Side-chain recognition between a minibinder and Celeribacter TsaE

The target is TsaE from Celeribacter, a protein of the pathway that makes the tRNA modification threonylcarbamoyladenosine.

Target sequence: MAEKHITVASEDDTARIASALAEHLRAGDVVLLDGALAAGKTTFTRALVRAMGCDEAVTSPTYTIANIYETPKGPLLHVDAYRLKGAQEFYHLGLEDYLETGISVIEWGERIEGYFDAPLSIRIGFGEEETARVLTLTSDAPRWTQVLEALA

The binder is a helical miniprotein of 79 residues.

Starting sequence: PPSDPTEGEREAGSERFFAELLRILAARPGEAAEALAELFRVIIRAWLAENVDDPAEKEEVFEHLMRVMKRRIEEQAAQ

Predicted structure:
């Protein structure tokens, strides 16, 4: 398991990290986002979507659990797994084509963690200052090892 | 339709709630701000008890908000 901790002081710093990550993303990649209320999961997702070249307003999905954004790198699937009871319920959403052809960002991904083969997991924690955050990035897959070394 | 909020609904609700508390705190300088911060601690604890199920998440958010309020009071006092 590769693990990296990155301290960011502001939303501008968060956007810098999201931009760096976006350069390494490709079809089939899955990013799991976890963190407490107000930690910044949707802020990170918004920065990532913008960094991938999509200007659409990003909100966490309501009513549908998932949103799809079109980007120059293909579709971006944005999922809010907060309400999901597990991987079985996620499977029944029928999103397999988007998972294979696009890039997936899943808020509260720990709820369906076992569904994915080689995800990148990002936990957003609070830092010492009001706007500071600590990003903890982990993966069991070689796919992500060099990516994590290149960040920050 | 789901009975539980999405993450976006939780964030929007909490954002309005916490922002209003911090706005009220900022409008009350000095000793009144410190007294209000004590009241807000109780109110925030109660809000988290009703709106956040996970005890570890609840504690993490509470500790963060307490740090934010304490820092703002200290900065205001130092000016």
């Amino acid at each position: 398991m590769a693990e990296k901790h990155i301290t960011v002081a502001s939303e501008d710093d968060t956007a810098r990290i999201a931009s760096a990550l976006a350069e390494h993303l490709r079809a089939g990649d899955v990013v799991l986002l976890d963190g407490a209320l107000a930690a910044g999961k949707t802020t990170f997702t918004r920065a990532l979507v913008r960094a991938m070249g999509c200007d659409e307003a990003v909100t966490s999905p309501t009513y549908t659990i998932a949103n799809i954004y079109e980007t120059p790198k293909g579709p971006l699937l944005h999922v809010d797994a907060y309400r999901l009871k597990g991987a079985q319920e996620f499977y029944h959403l029928g999103l397999e084509d988007y998972l294979e052809t696009g890039i997936s960002v899943i808020e509260w991904g720990e709820r369906i963690e076992g569904y994915f083969d080689a995800p990148l997991s990002i936990r957003i924690g609070f830092g010492e200052e009001e706007t500071a955050r600590v990003l903890t990035l982990t993966s069991d897959a070689p796919r992500w090892t060099q990516v994590l070394e290149a960040l920050a | 339709p789901p009975s539980d909020p999405t993450e976006g609904e939780r964030e929007a609700g909490s954002e309005r709630f916490f922002a209003e508390l911090l706005r009220i705190l900022a409008a009350r300088p000095g000793e009144a701000a410190e007294a209000l911060a004590e009241l807000f601690r109780v109110i925030i604890r109660a809000w988290l008890a009703e709106n956040v199920d996970d005890p570890a998440e609840k504690e993490e958010v509470f500790e963060h908000l307490m740090r934010v309020m304490k820092r703002r009071i200290e900065e205001q006092a130092a000016q």

The site on TsaE is built largely from loops. One carries Ala36, Leu37 and Ala38, with Lys41 in the helix just beyond. Others supply Thr62, Tyr63, Tyr82, Arg83 and Trp108, alongside the strand residues Asp80 and Glu107. Phe126 leads into an acidic loop of Glu128, Glu129 and Glu130. The binder meets this surface mainly with its first and third helices.

All structures and changes in binding described here are computed, not measured, and may be mistaken. Each variant is made from the incumbent, the best design up to that point, and compared with it.

1. With E11Y, computed binding goes down. Glu11, in the binder's first helix, hydrogen-bonds to the target's Thr42 but lies near the like charge of Glu107. Tyrosine removes that charge, yet the variant cannot be placed reliably on the target. The ring may fit poorly in this polar spot, and the starting design remains the incumbent.

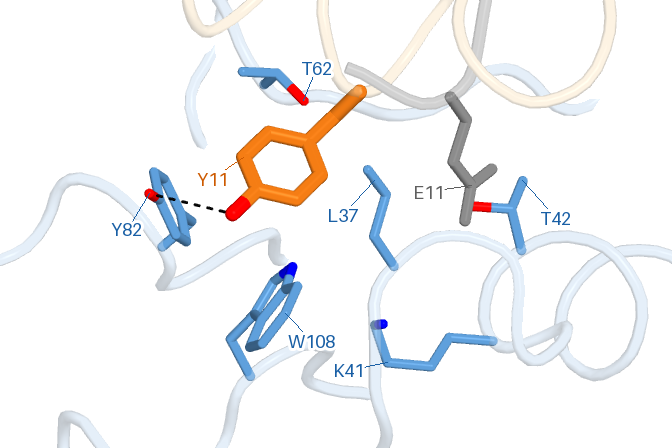
E11Y near the target's Leu37, Lys41 and Thr42, with the old side chain gray, the new one orange and target residues blue. Each close-up shows one of several predicted models, with close polar atoms joined by dashes; the text follows the consensus of the predictions, so the two can differ.

2. R67M raises computed binding. Arg67, in the third helix, only grazes the target's Phe126, Gly127 and Glu128, whereas methionine rests against Glu128 and Glu129. An acidic loop might seem to call for arginine, but this one forms no salt bridge. A flexible nonpolar chain probably makes better use of the position by covering the glutamates' hydrocarbon portions. Met67 is carried forward.

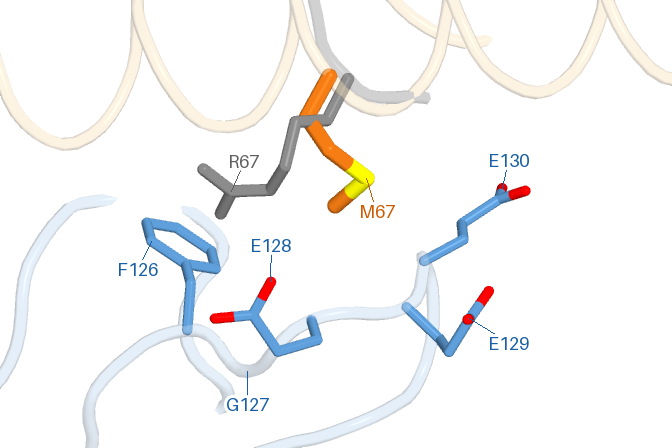
R67M beside the target segment from Phe126 to Glu130.

3. Computed binding falls sharply with S14D. Ser14 of the first helix lies against the target's Leu37, and the aspartate variant has no dependable bound arrangement. A likely cause is the cost of stripping water from a carboxylate next to a leucine, which offers no polar side chain in return. Serine stays.

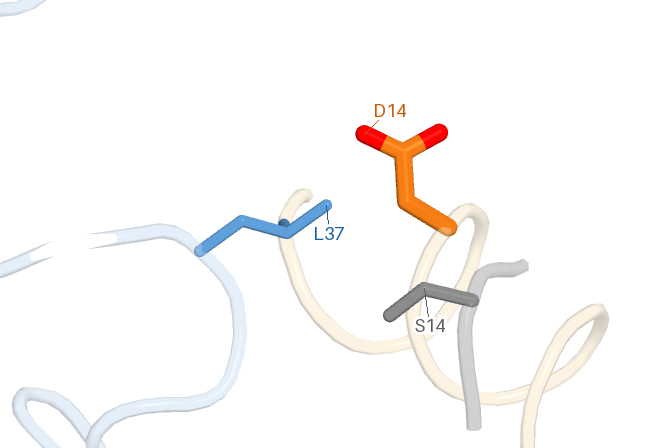
S14D with the target's Leu37.

4. P1A+E9K+R10P+E11M sends computed binding far down. In the incumbent, binder Arg10 touches the target's Leu37 and Tyr82 and hydrogen-bonds to the latter, while Glu11 pairs with Lys41 and bonds to Thr42. Pro1 and Glu9 make little or no contact. The replacements cannot make those polar links, and proline may disrupt the first helix. No trustworthy complex emerges, and the loss cannot be assigned to any one mutation.

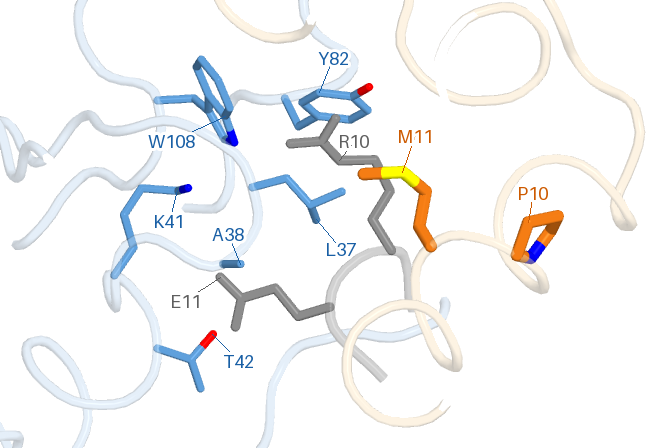
E11M and R10P, laid onto the incumbent's pose, near the target's Leu37, Lys41, Thr42 and Tyr82.

5. Under S14Y, computed binding goes up. Tyrosine keeps the serine's contact with the target's Leu37 and reaches Ala38 too, plausibly burying more of this nonpolar loop. The gain comes despite losses nearby: binder Glu7 gives up its packing against Lys41 and its backbone hydrogen bond to Asp80, and Arg10 its hydrogen bond to Tyr82. This variant becomes the incumbent.

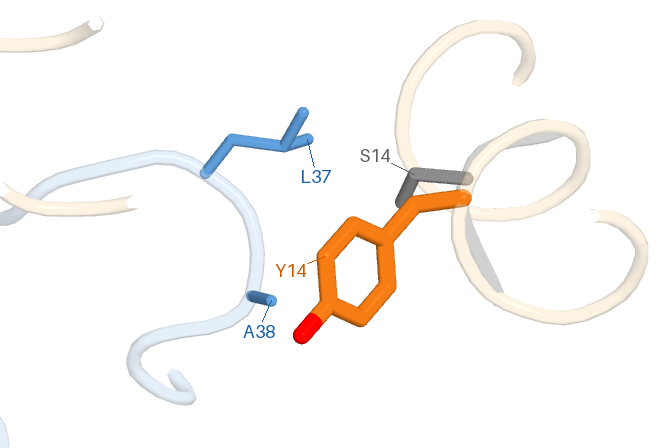
S14Y with the target's Leu37 and Ala38.

6. E57N brings a large drop in computed binding. From the third helix, Glu57 lies against the target's Ala36 and Trp108 and hydrogen-bonds to the backbone of Leu37. Asparagine is shorter and neutral, so it may be unable to reproduce that bond, though the variant's placement is too uncertain to show this. Glutamate is retained.

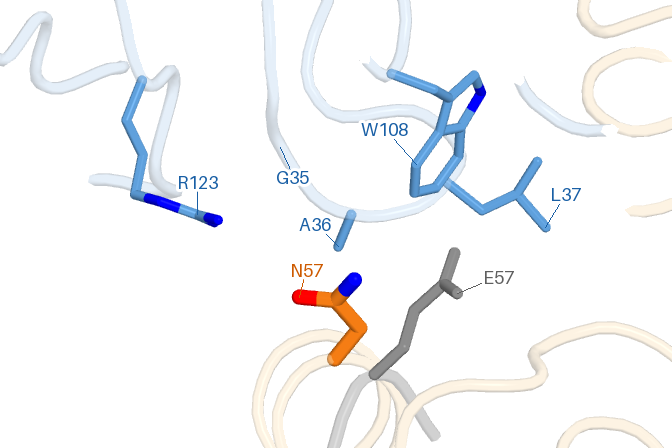
E57N near the target's Ala36, Leu37 and Trp108.

7. Computed binding rises with F18L. Neither phenylalanine nor leucine at this first-helix position holds a steady contact with the target. Elsewhere, binder Glu7 recovers its packing against Lys41 and its backbone bond to Asp80, while Arg71 loses a hydrogen bond to the Glu128 backbone. The contacts give no direct explanation, although a small shift in how the helices sit is possible. Leu18 joins the incumbent.

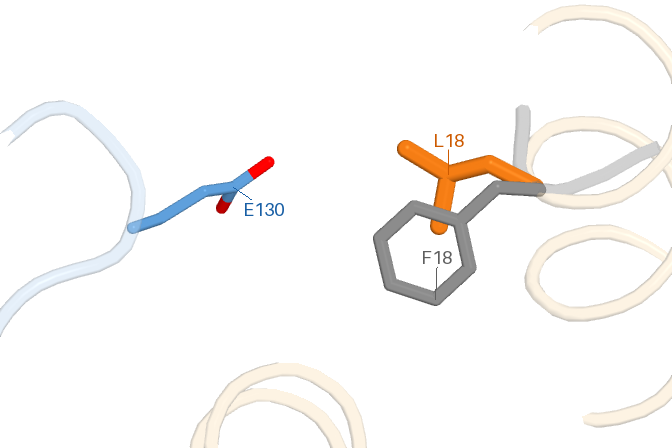
F18L with the target's Glu130.

8. For P1I+E11K+Y14H+E57Y, computed binding goes down steeply. The variant replaces both Tyr14, which covers the target's Leu37 and Ala38, and Glu57, which bonds to the same loop. It also reverses the charge at position 11, near the target's Glu107, and alters the uninvolved first residue. Disturbing the loop's partners in both helices could account for the loss, but the binder finds no reliable position and the effects cannot be separated.

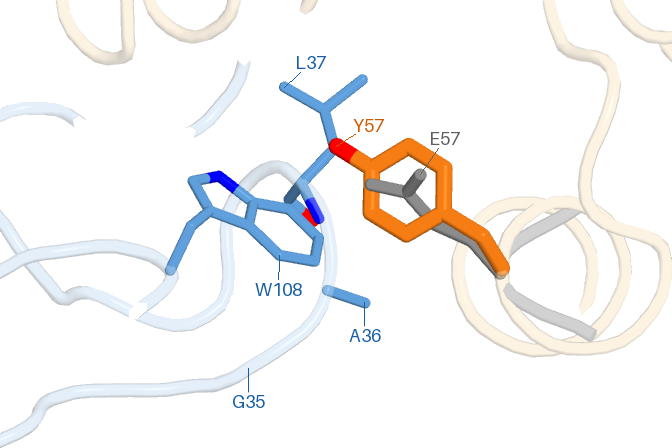
E57Y, superimposed on the incumbent's pose, with the target's Gly35, Ala36, Leu37 and Trp108.

9. P5V leaves computed binding essentially unchanged. In the binder's opening loop, proline and valine alike only brush the target's Tyr82 and Arg83. Exchanging small nonpolar residues at this fringe seems to matter little, and the incumbent keeps Pro5.

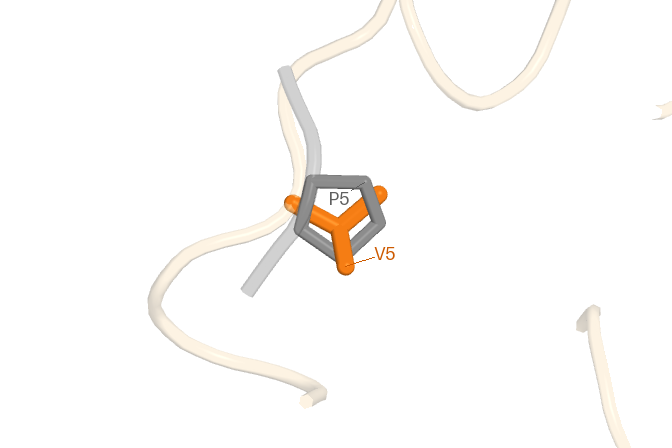
P5V, with no target residue near enough to be drawn.

10. T6V+Y14F+E57Y+V61L lowers computed binding, although several contacts grow. Binder Val6 touches the target's Tyr63 as well as Thr62, Leu61 settles against Phe126, and Phe14 preserves the contacts of Tyr14. Tyr57 spreads over Gly35, Ala36, Trp108 and Glu110, hydrogen-bonding to Glu110 and the Gly35 backbone. However, the bond to the Leu37 backbone is gone, binder Glu7 again loses its packing on Lys41 and its bond to Asp80, and Glu60 leaves Ala36. The new contacts apparently fail to repay the old, and none of the mutations is kept.

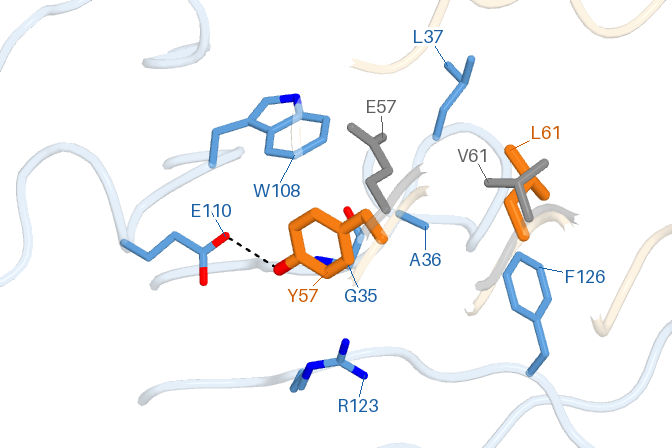
E57Y and V61L among target residues including Gly35, Ala36, Trp108, Glu110 and Phe126.

11. With E57Q, computed binding goes down by a wide margin. Glutamine has nearly the shape of glutamate and still lies against the target's Ala36 and Trp108, but the hydrogen bond to the Leu37 backbone disappears. Length and packing thus seem insufficient. The inference is that the position favors a carboxylate, a stronger acceptor for a backbone NH than a neutral amide.

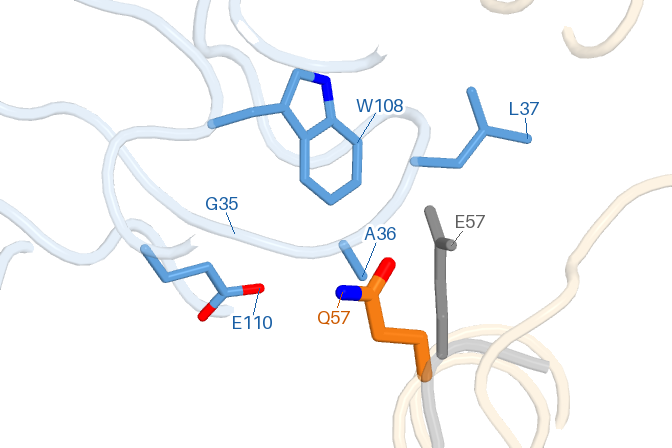
E57Q near the target's Ala36, Leu37 and Trp108.

12. Computed binding holds about level with R71K. Both side chains reach from the third helix to form a salt bridge with the target's Glu129, and lysine adds a hydrogen bond to the Glu128 backbone without evident benefit. Either positive group appears to serve, and Arg71 stays.

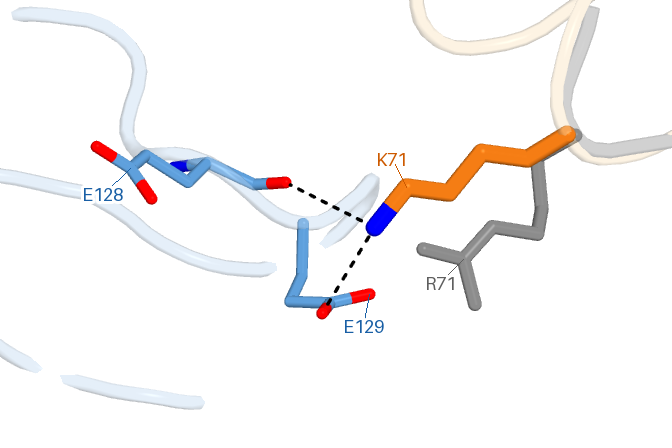
R71K with the target's Glu128 and Glu129.

13. E7D+R10K+E57R+V61L drives computed binding far down. Binder Glu7, which engages the target's Lys41, Asp80 and Trp108, is shortened, and Arg10, lying on Leu37 and Tyr82, becomes lysine. The marginal Val61 grows, and position 57 reverses its charge. The modelled complex is too uncertain to read. Loss of the Glu57 carboxylate is a reasonable suspect, given the single substitutions there, but this variant does not isolate it.

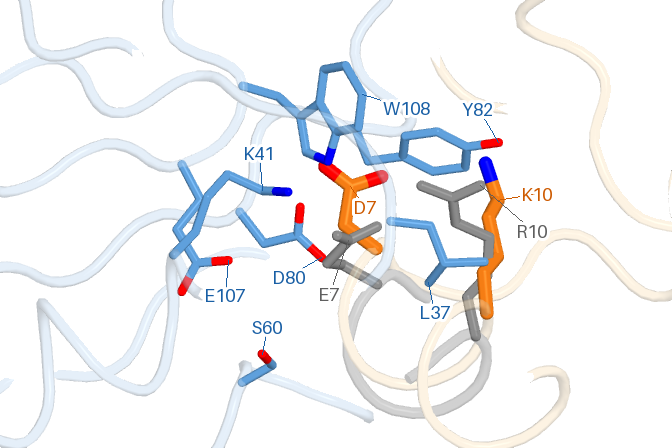
E7D and R10K, placed on the incumbent's pose, near the target's Leu37, Lys41, Asp80, Tyr82 and Trp108.

14. A large fall in computed binding follows P5L+E7Y+E11Q+V52M. Each new residue finds a partner on the target: Leu5 makes a backbone hydrogen bond to Arg83, Tyr7 touches Leu37 and Lys41, Gln11 bonds to the Ala38 backbone, and Met52 meets Leu37. Yet position 7 forfeits its salt bridge with Lys41 and its hydrogen bonds to Asp80 and Trp108. Binder Trp47 also leaves Leu37, and Glu57 leaves Trp108. These losses probably outweigh the additions, though no single mutation can be blamed.

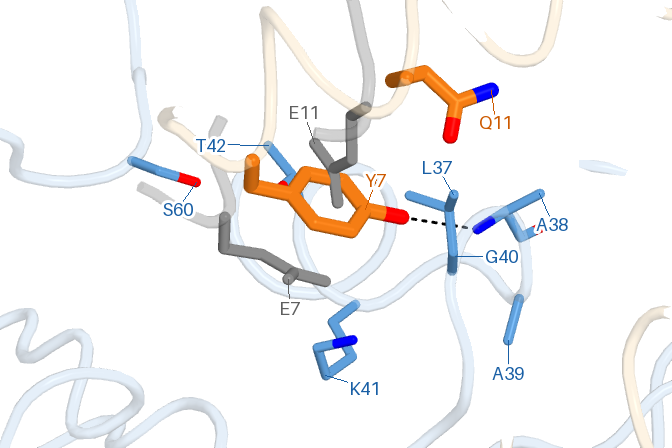
E7Y and E11Q beside the target segment from Leu37 to Thr42.

15. E60P takes computed binding down. Glu60 of the third helix lies against the target's Ala36 and Phe126 and forms a salt bridge with Arg123. Proline retains only the Phe126 contact. It also lacks the backbone NH that a helix uses for hydrogen bonding, so both lost contacts and local strain may contribute. Glu60 is kept.

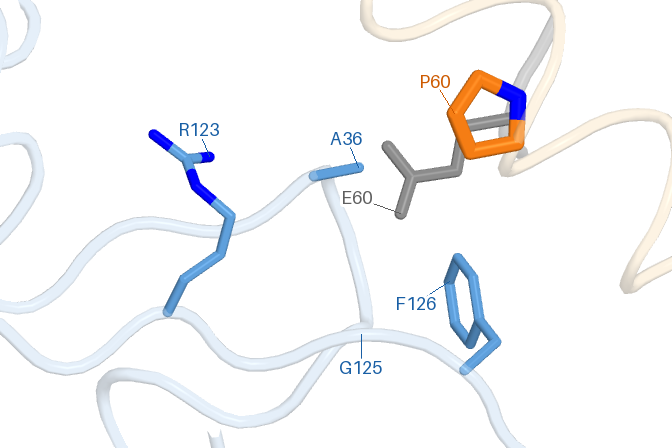
E60P with the target's Ala36, Arg123, Gly125 and Phe126.

16. Computed binding drops heavily with E57T. The short, branched threonine still touches the target's Ala36 but reaches neither Trp108 nor the Leu37 backbone. In the first helix, Gly8 gains a backbone bond to the target's Ser60 while Glu7 loses its bond to Asp80. As with asparagine and glutamine, a neutral polar group seems a poor substitute for this carboxylate.

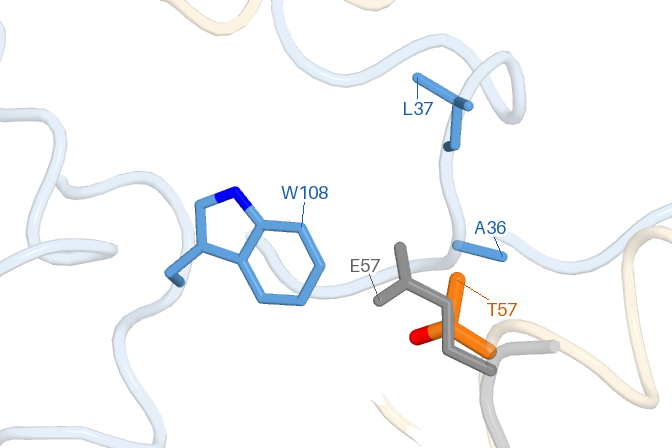
E57T with the target's Ala36, Leu37 and Trp108.

17. With P5V+E7D+L22K+A49E, computed binding goes up. Lys22, in the first helix, forms a salt bridge with the target's Glu130 where leucine had no steady contact. Asp7 keeps the hydrogen bond to Trp108 and touches Tyr82, but lets go of Lys41 and sits near the acidic Asp80 and Glu107. Val5 remains peripheral, and Glu49 in the second helix has no lasting target contact. Elsewhere, binder Glu11 meets Leu37, Arg71 regains the Glu128 backbone, and Glu57 slips off Trp108. The new salt bridge is an appealing explanation, but the gain belongs to the set, and all four mutations are carried forward.

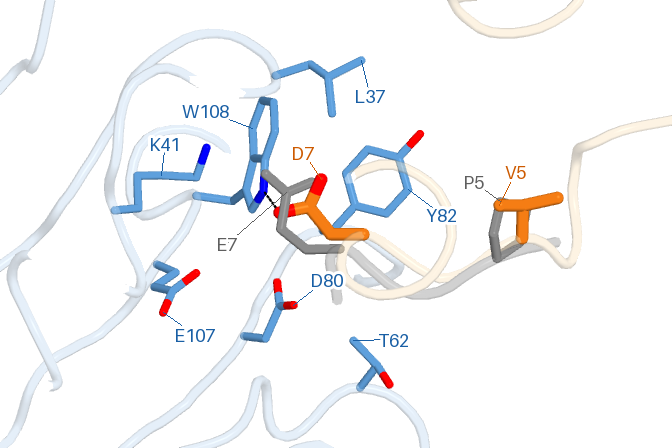
E7D and P5V, shown with target residues including Lys41, Asp80, Tyr82 and Trp108.

18. Y14R makes computed binding go down severely. Arginine replaces the ring that covers the target's Leu37 and Ala38, and the variant cannot be positioned with any certainty. Together with the aspartate result, this suggests that charge of either sign is ill suited to this nonpolar patch. Tyr14 remains.

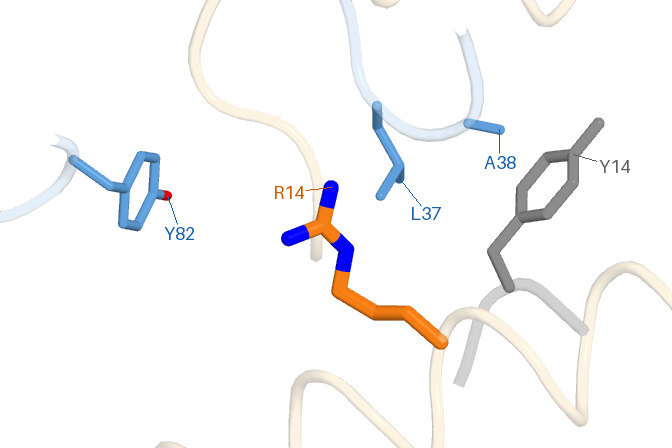
Y14R, overlaid on the incumbent's pose, with the target's Leu37, Ala38 and Tyr82.

The best design overall is variant 17, which differs from the start by P5V+E7D+S14Y+F18L+L22K+A49E+R67M. Its computed binding is far above that of the starting design, and its interface is predicted with confidence.

Final sequence: PPSDVTDGEREAGYERFLAELKRILAARPGEAAEALAELFRVIIRAWLEENVDDPAEKEEVFEHLMMVMKRRIEEQAAQ

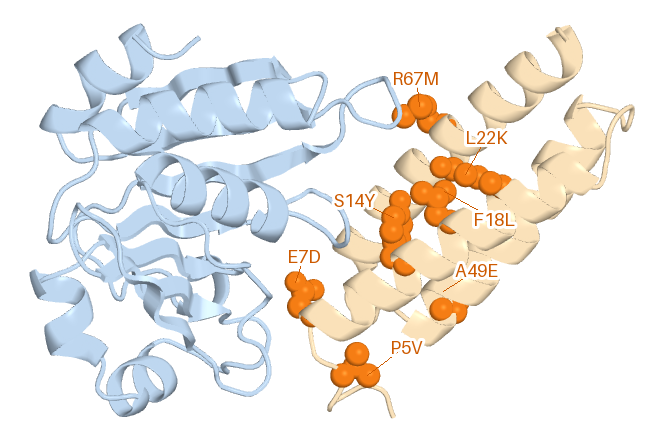
The whole final complex, with the target pale blue, the binder pale orange and the side chains that differ from the start as orange spheres.

The predictions favor a binder that surrounds the target's Ala36 to Ala38 loop. Binder Arg10, Glu11, Tyr14 and Trp47 all meet Leu37, and Glu57 hydrogen-bonds to its backbone. The clearest preferences are glutamate at 57, where even glutamine is predicted to cost a great deal, and an uncharged side chain at 14, with tyrosine ahead of serine. Nearby, the favored designs keep an acid at 7 bonded to the target's Trp108 and arginine at 10 against Tyr82, although these positions are varied only in combinations.

Toward the acidic loop, the predictions favor a mix of packing and charge. Binder Glu60 and His64 cover the target's Phe126, and methionine at 67 does better than an unpaired arginine. Lys22 and Arg72 pair with Glu130, while position 71 accepts arginine or lysine. Leucine is preferred to phenylalanine at 18 for reasons the contacts leave open. The changes to avoid are replacement of Glu57, charge at 14, tyrosine at 11, proline at 60, and combinations that add contacts at the expense of the hydrogen bonds made from positions 7 and 57.